# Side-chain replacements in an antibody Fv against lex-1

Target, lipooligosaccharide biosynthesis protein lex-1 from Pasteurellaceae: MNNYVISLTSAQERRKHIEAEFGKQNIPFQFFDAITPDLIKEKAKAFNIDISNTNLTKGEIACALSHIALWHLAKQQNLDYICIFEDDIYLGNNAFELLKTNYIPENTHIVKLETLPFDRINRFNKTEKYILNRRLFKLNSRHVGTAGYILTNKGAEFLINILKTLNIPIDDLILMNI

Starting Fv, with heavy (HC) and light (LC) chains each numbered sequentially: VH: EVQLVESGGGLVQPGGSLRLSCAASGFSISKYFVSWVRQAPGKGLEWVSVIASYGFRGYADSVKGRFTISRHNSKNTLYLQMNSLRAEDTAVYYCARIARGFDVWGQGTTVTVSS VL: DIVMTQSPSFLSASVGDRVTITCRASQGVSIVLAWYQQKPGKAPKLLIYAASNLASGVPSRFSGSGSGTEFTLTISSLQPEDFATYYCQQIFILFDFTFGQGTKLEIK

Folding the sequences together gives this model.
């Protein structure tokens, strides 16, 4: 699995947290230096995203563009799978198994990964299959907050091709309708 | 067996135009990112432009607005349209395939911009 | 724009020596960094991809390491055919695939 954690270079405490969380389970990962709000105009243009009429804050736009950058990276590097996290997540005891790809059905393109704050576990009990153009894959629990998600190469291409504007936070987009 | 062969280089005056071609064999150009890279005489490598397998295009700041990358999938050929040429565009132009790195390169074609 | 800075720009060494070339990125590029060898009058050749992986047909005396902003190419025992110019390149910042300025390796 190609694991990327989106984090600001200045967020040293969050980076230490991630190093501890992934280190406890010996899970390899890479940081992606989060796009900063001062770069949103340049990056949106590069990714062909219209931000001229959005209600999102500059921080929300920058966060979305960081995710979009990793979708393009998955295509450019010909990755079969990419897993994308933000730097405020906690990994459950089963995270190592859920970051393997052997359980992912062949027509599955997006796998959502959730953490349950109350259970303090990352619940990946099951994934629902989606036809690429209809629904997101869901964890067993209804919703607890998105810890991360896995994309196939085709899943990354699908998201790149459908996303032309940023009108909702990227977490809501991944959770609700892709 | 996998090859890239550039052509279309030559001598051109400042302000002129030139179109470079890069013929691919042994793989489908539509399935990879493909790029132009140039090297001025005695200088280092400079990335020029890229076209993604899904059609997105990128350009170095030094060529934006003047150069256009394109491809013809049925001819398996990459192109670079160079307009408003300047003396500093004088270089050997390589095409390259991108996989995990720039793993396949052509032999290069020379562009000379001189009055 | 991202800047890739190589050190040294010029290096002279003897056959059998261990040679180290460094590459620094002005912003984080993860492990998505490649190394190339170029001999005079020839196209560049991919040596290392993803910071540490040898490309097909590259001798095991070549190795790469690093992540984020600091990267190293090492030749463990220099051979006469290793006389060349070496380039790092980041391919992490999409649509801005920057090369380092190069390191010319001369063999004594």

Every structure and effect described here was computed, not measured.

## LC Ser30Asp and LC Ile91Asp

LC Ser30 brushed target Tyr4, Gln30 and Phe31, while LC Ile91 grazed target Leu73, Gln76 and Gln77. The double aspartate mutant was predicted to lose much of the starting baseline's affinity. No reliable pose emerged; burying charge near target Leu73 may have been costly.

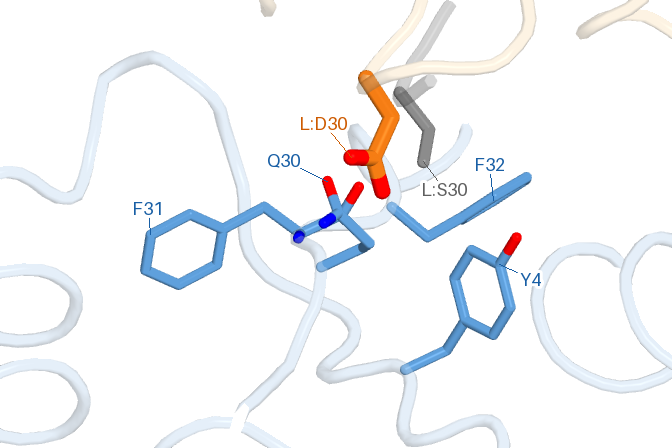
LC Ser30Asp overlaid on the baseline pose, with the old side chain gray, the new orange, and target Tyr4, Gln30, Phe31 and Phe32 blue. The close-ups each come from a single predicted structure, whose polar contacts are dashed; the description keeps to bonds found in a majority of the models.

## HC Phe33Ile and HC Phe56Leu

HC Phe33 rested against target Lys75 and Gln76, and HC Phe56 against target Phe47, Asn48, His72 and Ile160. When both rings were replaced, predicted affinity fell steeply. The binder's placement became uncertain, suggesting that hydrophobicity alone could not substitute for flat aromatic faces.

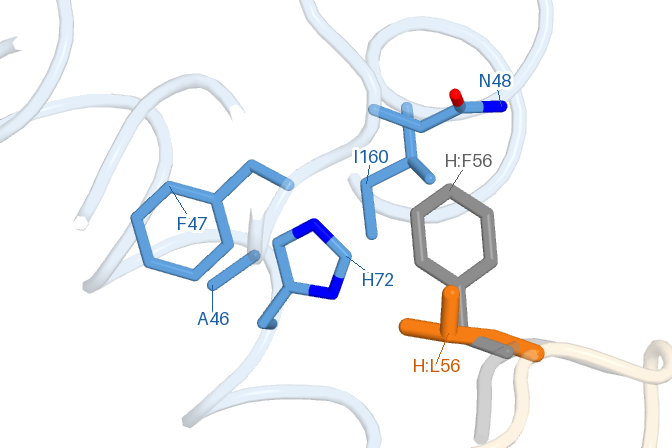
HC Phe56Leu overlaid on the baseline pose, near target Phe47, Asn48, His72 and Ile160.

## HC Phe33Ile and HC Ser53Asp

HC Ser53 just reached target Lys75, beside HC Phe33's contacts. Under these replacements, modelled affinity went far down, leaving no dependable pose. Any attraction between aspartate and the lysine was apparently insufficient.

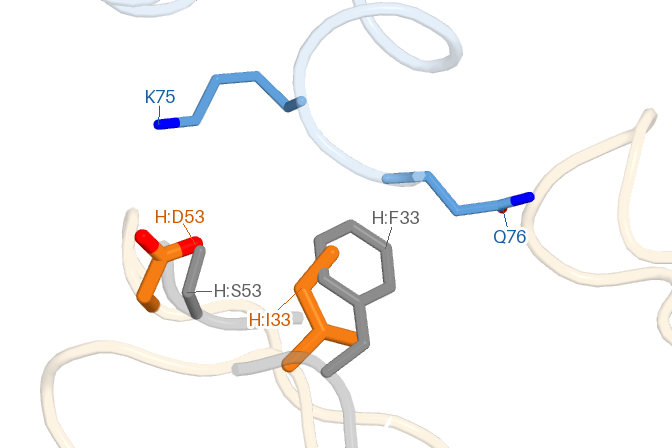
HC Phe33Ile and Ser53Asp with target Lys75 and Gln76.

## HC Ser53Asp and HC Tyr54Glu

Next to the lightly engaged HC Ser53, HC Tyr54 hydrogen-bonded to target His72 and lay against it, Lys75 and Ile160. The predicted direction for binding was sharply downward. The pose was unresolved, but two carboxylates would probably cover target Ile160 poorly.

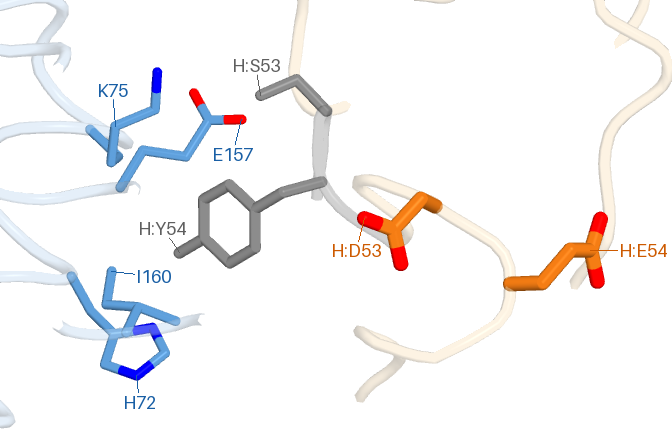
HC Ser53Asp and Tyr54Glu overlaid on the baseline pose, near target His72, Lys75, Glu157 and Ile160.

## HC Phe56His and HC Arg100Ser

HC Phe56 covered the patch around target Phe47, whereas HC Arg100 only skimmed target Gln77 and Asn78. The computed consequence was much worse binding, without a trustworthy pose. Histidine may have been too polar for that patch, though its effect was not isolated.

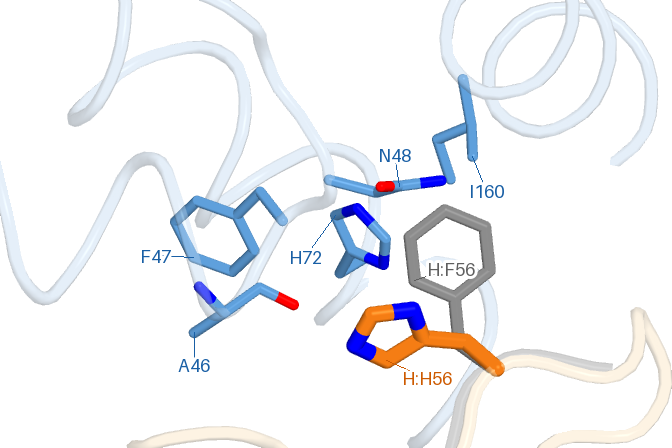
HC Phe56His overlaid on the baseline pose, near target Phe47, Asn48, His72 and Ile160.

## LC Val32Phe and LC Ile91Leu

LC Val32 touched target Leu73 and Gln77, where LC Ile91 made only glancing contact. This pair seemed favorable to predicted binding and became the baseline.

LC Phe32 now met target Tyr4 and Gln77. The LC Leu91 backbone hydrogen-bonded to target Gln76 and Gln77, and the LC Ile93 backbone to Gln76. LC Leu94 traded target Gln76 for Phe47, and LC Phe95 reached target His72. Together, the larger ring and altered branching probably reseated the third LC binding loop against the glutamines, whose amides can both donate and accept hydrogen bonds.

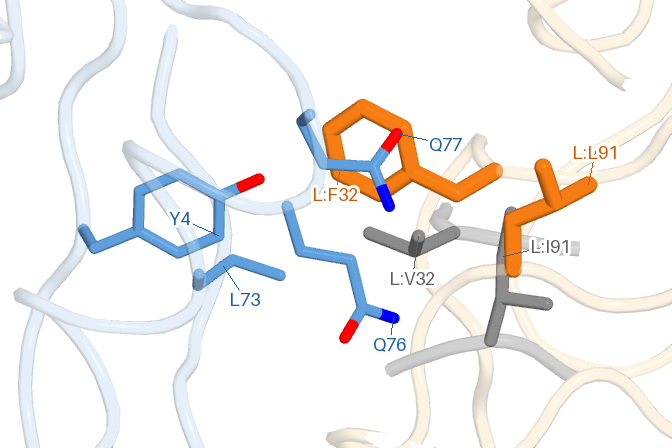
LC Val32Phe and Ile91Leu with target Tyr4, Leu73, Gln76 and Gln77.

## HC Arg100Lys and LC Ile93Val

HC Arg100 had no persistent target contact, and LC Ile93 held target Gln76 through its backbone. The mutant was predicted to gain affinity, and both replacements were kept. LC Val93 retained the hydrogen bond and HC Lys100 remained unengaged, so the contacts did not explain the gain.

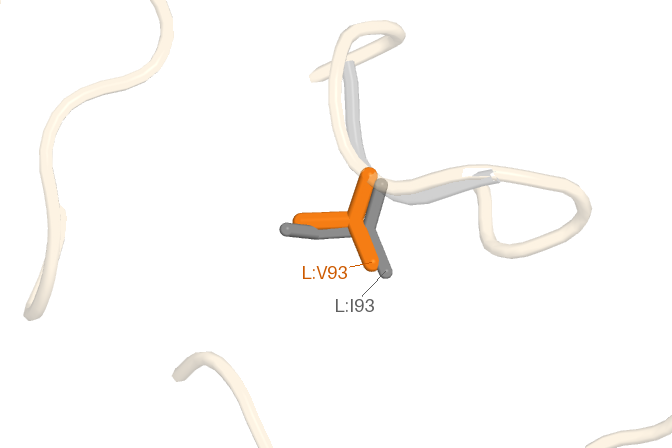
LC Ile93Val, with no target residue close enough to draw.

## HC Phe33Asn and HC Ser53Phe

HC Phe33 leaned on target Lys75 and Gln76, while HC Ser53 grazed that lysine. When these replacements went in, expected affinity dropped heavily. No convincing pose remained, suggesting that a ring at HC 53 could not stand in for one at HC 33.

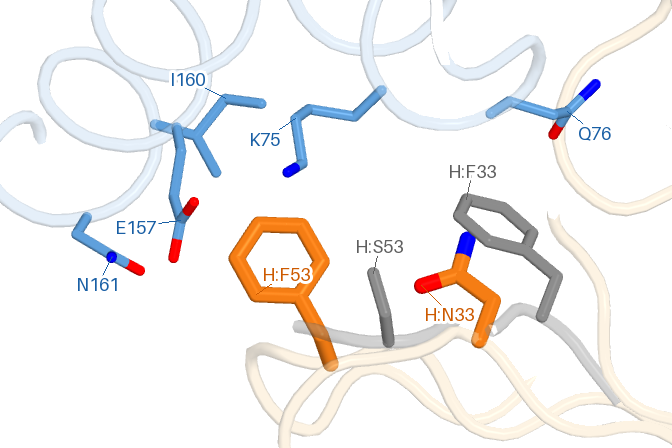
HC Phe33Asn and Ser53Phe with target Lys75, Gln76, Glu157, Ile160 and Asn161.

## HC Arg57Ile and LC Phe32Lys

HC Arg57 made no lasting target contact, but LC Phe32 spanned target Tyr4 and Gln77. Under this pair, predicted affinity plunged and the pose became uncertain. A flexible, charged lysine plausibly fitted that surface less well than a ring.

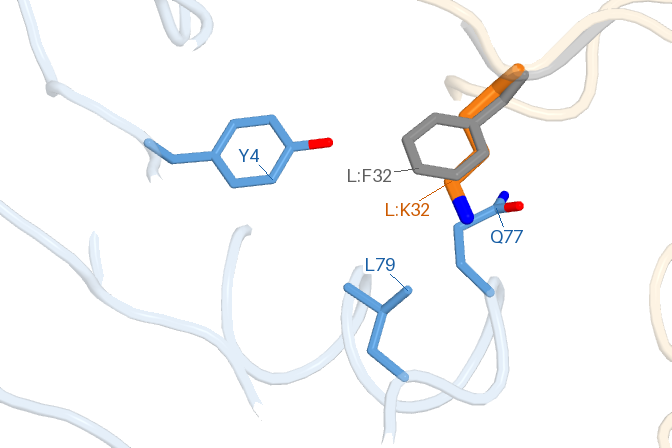
LC Phe32Lys overlaid on the baseline pose, near target Tyr4, Gln77 and Leu79.

## HC Ser53Glu and LC Phe95Gln

HC Ser53 skimmed target Lys75; LC Phe95 lay against target His72 and bonded through its backbone to Gln76. The binding prediction pointed steeply downward, with no settled pose. Losing the ring against histidine, crowding HC 53, or both could have been responsible.

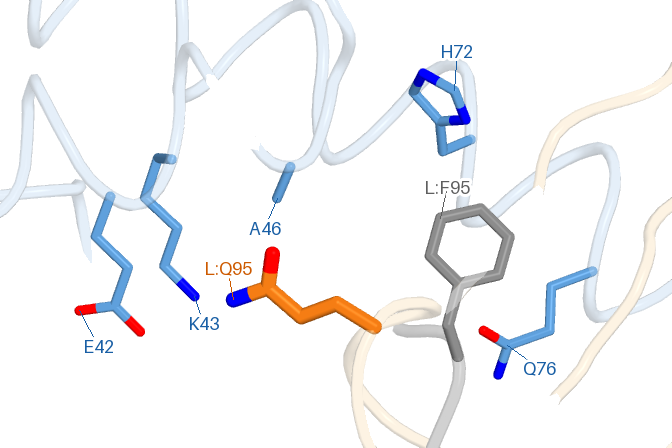
LC Phe95Gln with target Glu42, Lys43, Ala46, His72 and Gln76.

## HC Phe56Leu and LC Phe97Asp

HC Phe56 contacted target Phe47, Asn48, His72 and Ile160, while LC Phe97 flanked target Gln76. The modelled consequence was far weaker binding.

HC Leu56 kept only target Phe47 and Asn48, LC Asp97 scarcely reached target Gln76, and LC Leu91 lost its backbone bonds. New contacts with target Gln30 and Leu73 apparently could not compensate for the smaller side chains.

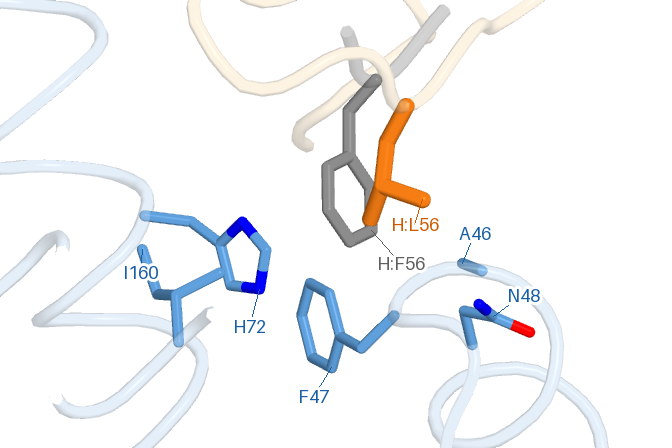
HC Phe56Leu with target Phe47, Asn48, His72 and Ile160.

## HC Tyr54Ile and LC Phe32Tyr

HC Tyr54 hydrogen-bonded to target His72 and touched Lys75, Glu157 and Ile160; LC Phe32 met target Tyr4 and Gln77. The pair seemed strongly unfavorable to predicted binding, and no reliable placement emerged. Isoleucine lacks tyrosine's ring and hydroxyl, a likely cost, although the added LC hydroxyl may also have interfered.

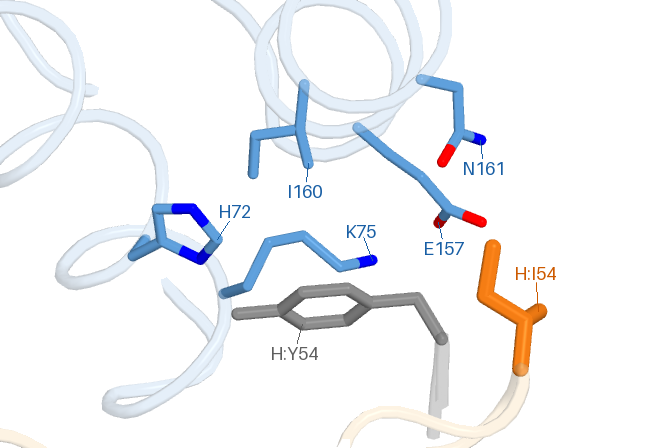
HC Tyr54Ile overlaid on the baseline pose, near target His72, Lys75, Glu157 and Ile160.

## LC Phe32Ser and LC Leu94Ile

LC Phe32 bridged target Tyr4 and Gln77, and LC Leu94 nestled among target Phe47, Ala69, His72 and Leu73. This mutant was predicted to lose a great deal of affinity.

LC Ser32 merely brushed target Leu73 and Gln77, while LC Ile94 sat against target His72, Leu73 and Gln76. The backbone bonds from LC 91, 93 and 95 to target Gln76 vanished, perhaps because the missing ring had helped position their loop.

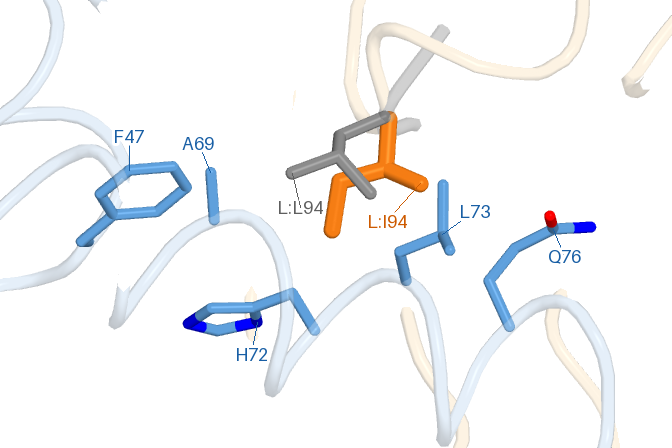
LC Leu94Ile with target Phe47, Ala69, His72, Leu73 and Gln76.

## LC Leu94Val and LC Phe95Ile

LC Leu94 reached target Phe47, Ala69, His72 and Leu73, and LC Phe95 engaged target His72 and Gln76. When both were made smaller, computed affinity fell.

The pose shifted: LC Val94 lost target Phe47 and Ala69, LC Ile95 moved to target Ala46 and Phe47, and LC Leu91 lost its backbone bonds. LC Asp1 gained a backbone bond to target Glu42 but brought like charges together. The shorter side chains probably seated the loop less well.

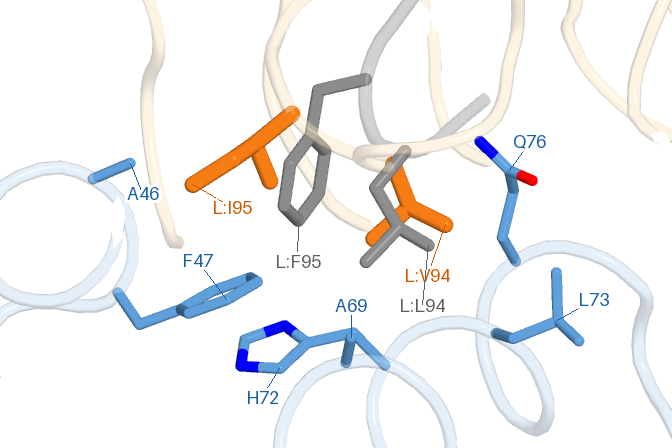
LC Leu94Val and Phe95Ile with target Ala46, Phe47, Ala69, His72, Leu73 and Gln76.

## HC Ile98Leu and LC Leu94Ile

HC Ile98 had no consistent target contact, while LC Leu94 occupied the patch of target Phe47, Ala69, His72 and Leu73. Under these replacements, predicted affinity went up, and both were kept.

LC Ile94 preserved those contacts, HC Leu98 lightly touched target Gln76, and LC Phe92 gained target Tyr4. Changing shape at constant size may have refined the fit, though neither replacement was tested alone.

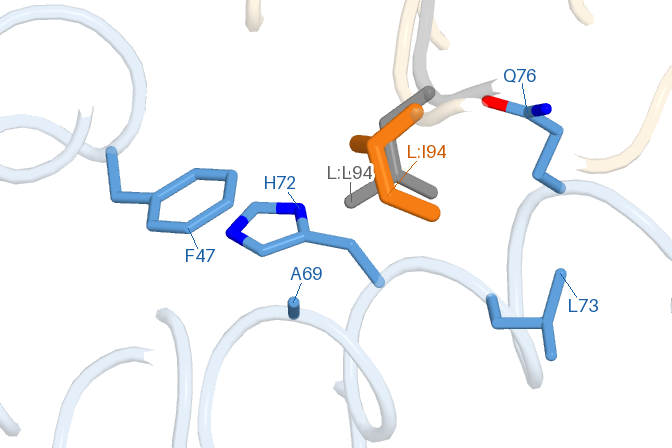
LC Leu94Ile beside target Phe47, Ala69, His72, Leu73 and Gln76.

## What the predictions favor

The best design combined HC Ile98Leu and Arg100Lys with LC Val32Phe, Ile91Leu, Ile93Val and Leu94Ile. Its interface was confidently modelled, and its predicted binding far exceeded the starting Fv's.

Its sequence: VH: EVQLVESGGGLVQPGGSLRLSCAASGFSISKYFVSWVRQAPGKGLEWVSVIASYGFRGYADSVKGRFTISRHNSKNTLYLQMNSLRAEDTAVYYCARLAKGFDVWGQGTTVTVSS VL: DIVMTQSPSFLSASVGDRVTITCRASQGVSIFLAWYQQKPGKAPKLLIYAASNLASGVPSRFSGSGSGTEFTLTISSLQPEDFATYYCQQLFVIFDFTFGQGTKLEIK

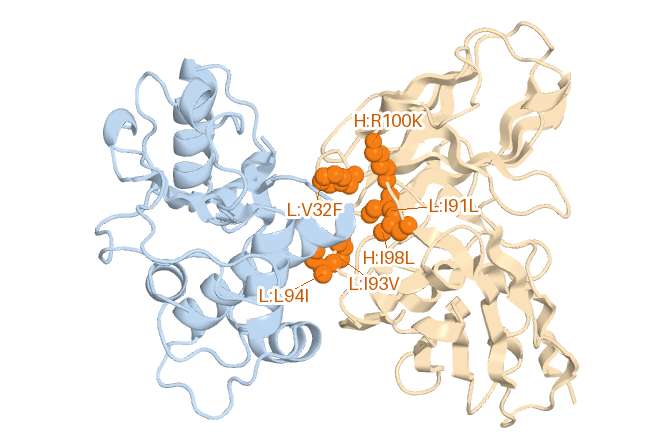
The final complex, with the target pale blue, the binder pale orange and replaced side chains as orange spheres.

The predictions favor aromatic rings around the target helix bearing His72, Lys75, Gln76 and Gln77: HC Phe33, Tyr54 and Phe56, and LC Phe32, Phe92, Phe95 and Phe97. They also favor isoleucine or leucine at LC 94, reaching target Phe47 and Ala69, and a loop that offers the backbones of LC 91, 93 and 95 to target Gln76. At the edge, the small, polar LC Ser30 supplies a hydrogen bond to target Tyr4.

Because replacements came in pairs, individual preferences remain inferences. Still, the predictions argue against removing interface rings, adding acidic residues at the contact surface or enlarging HC Ser53.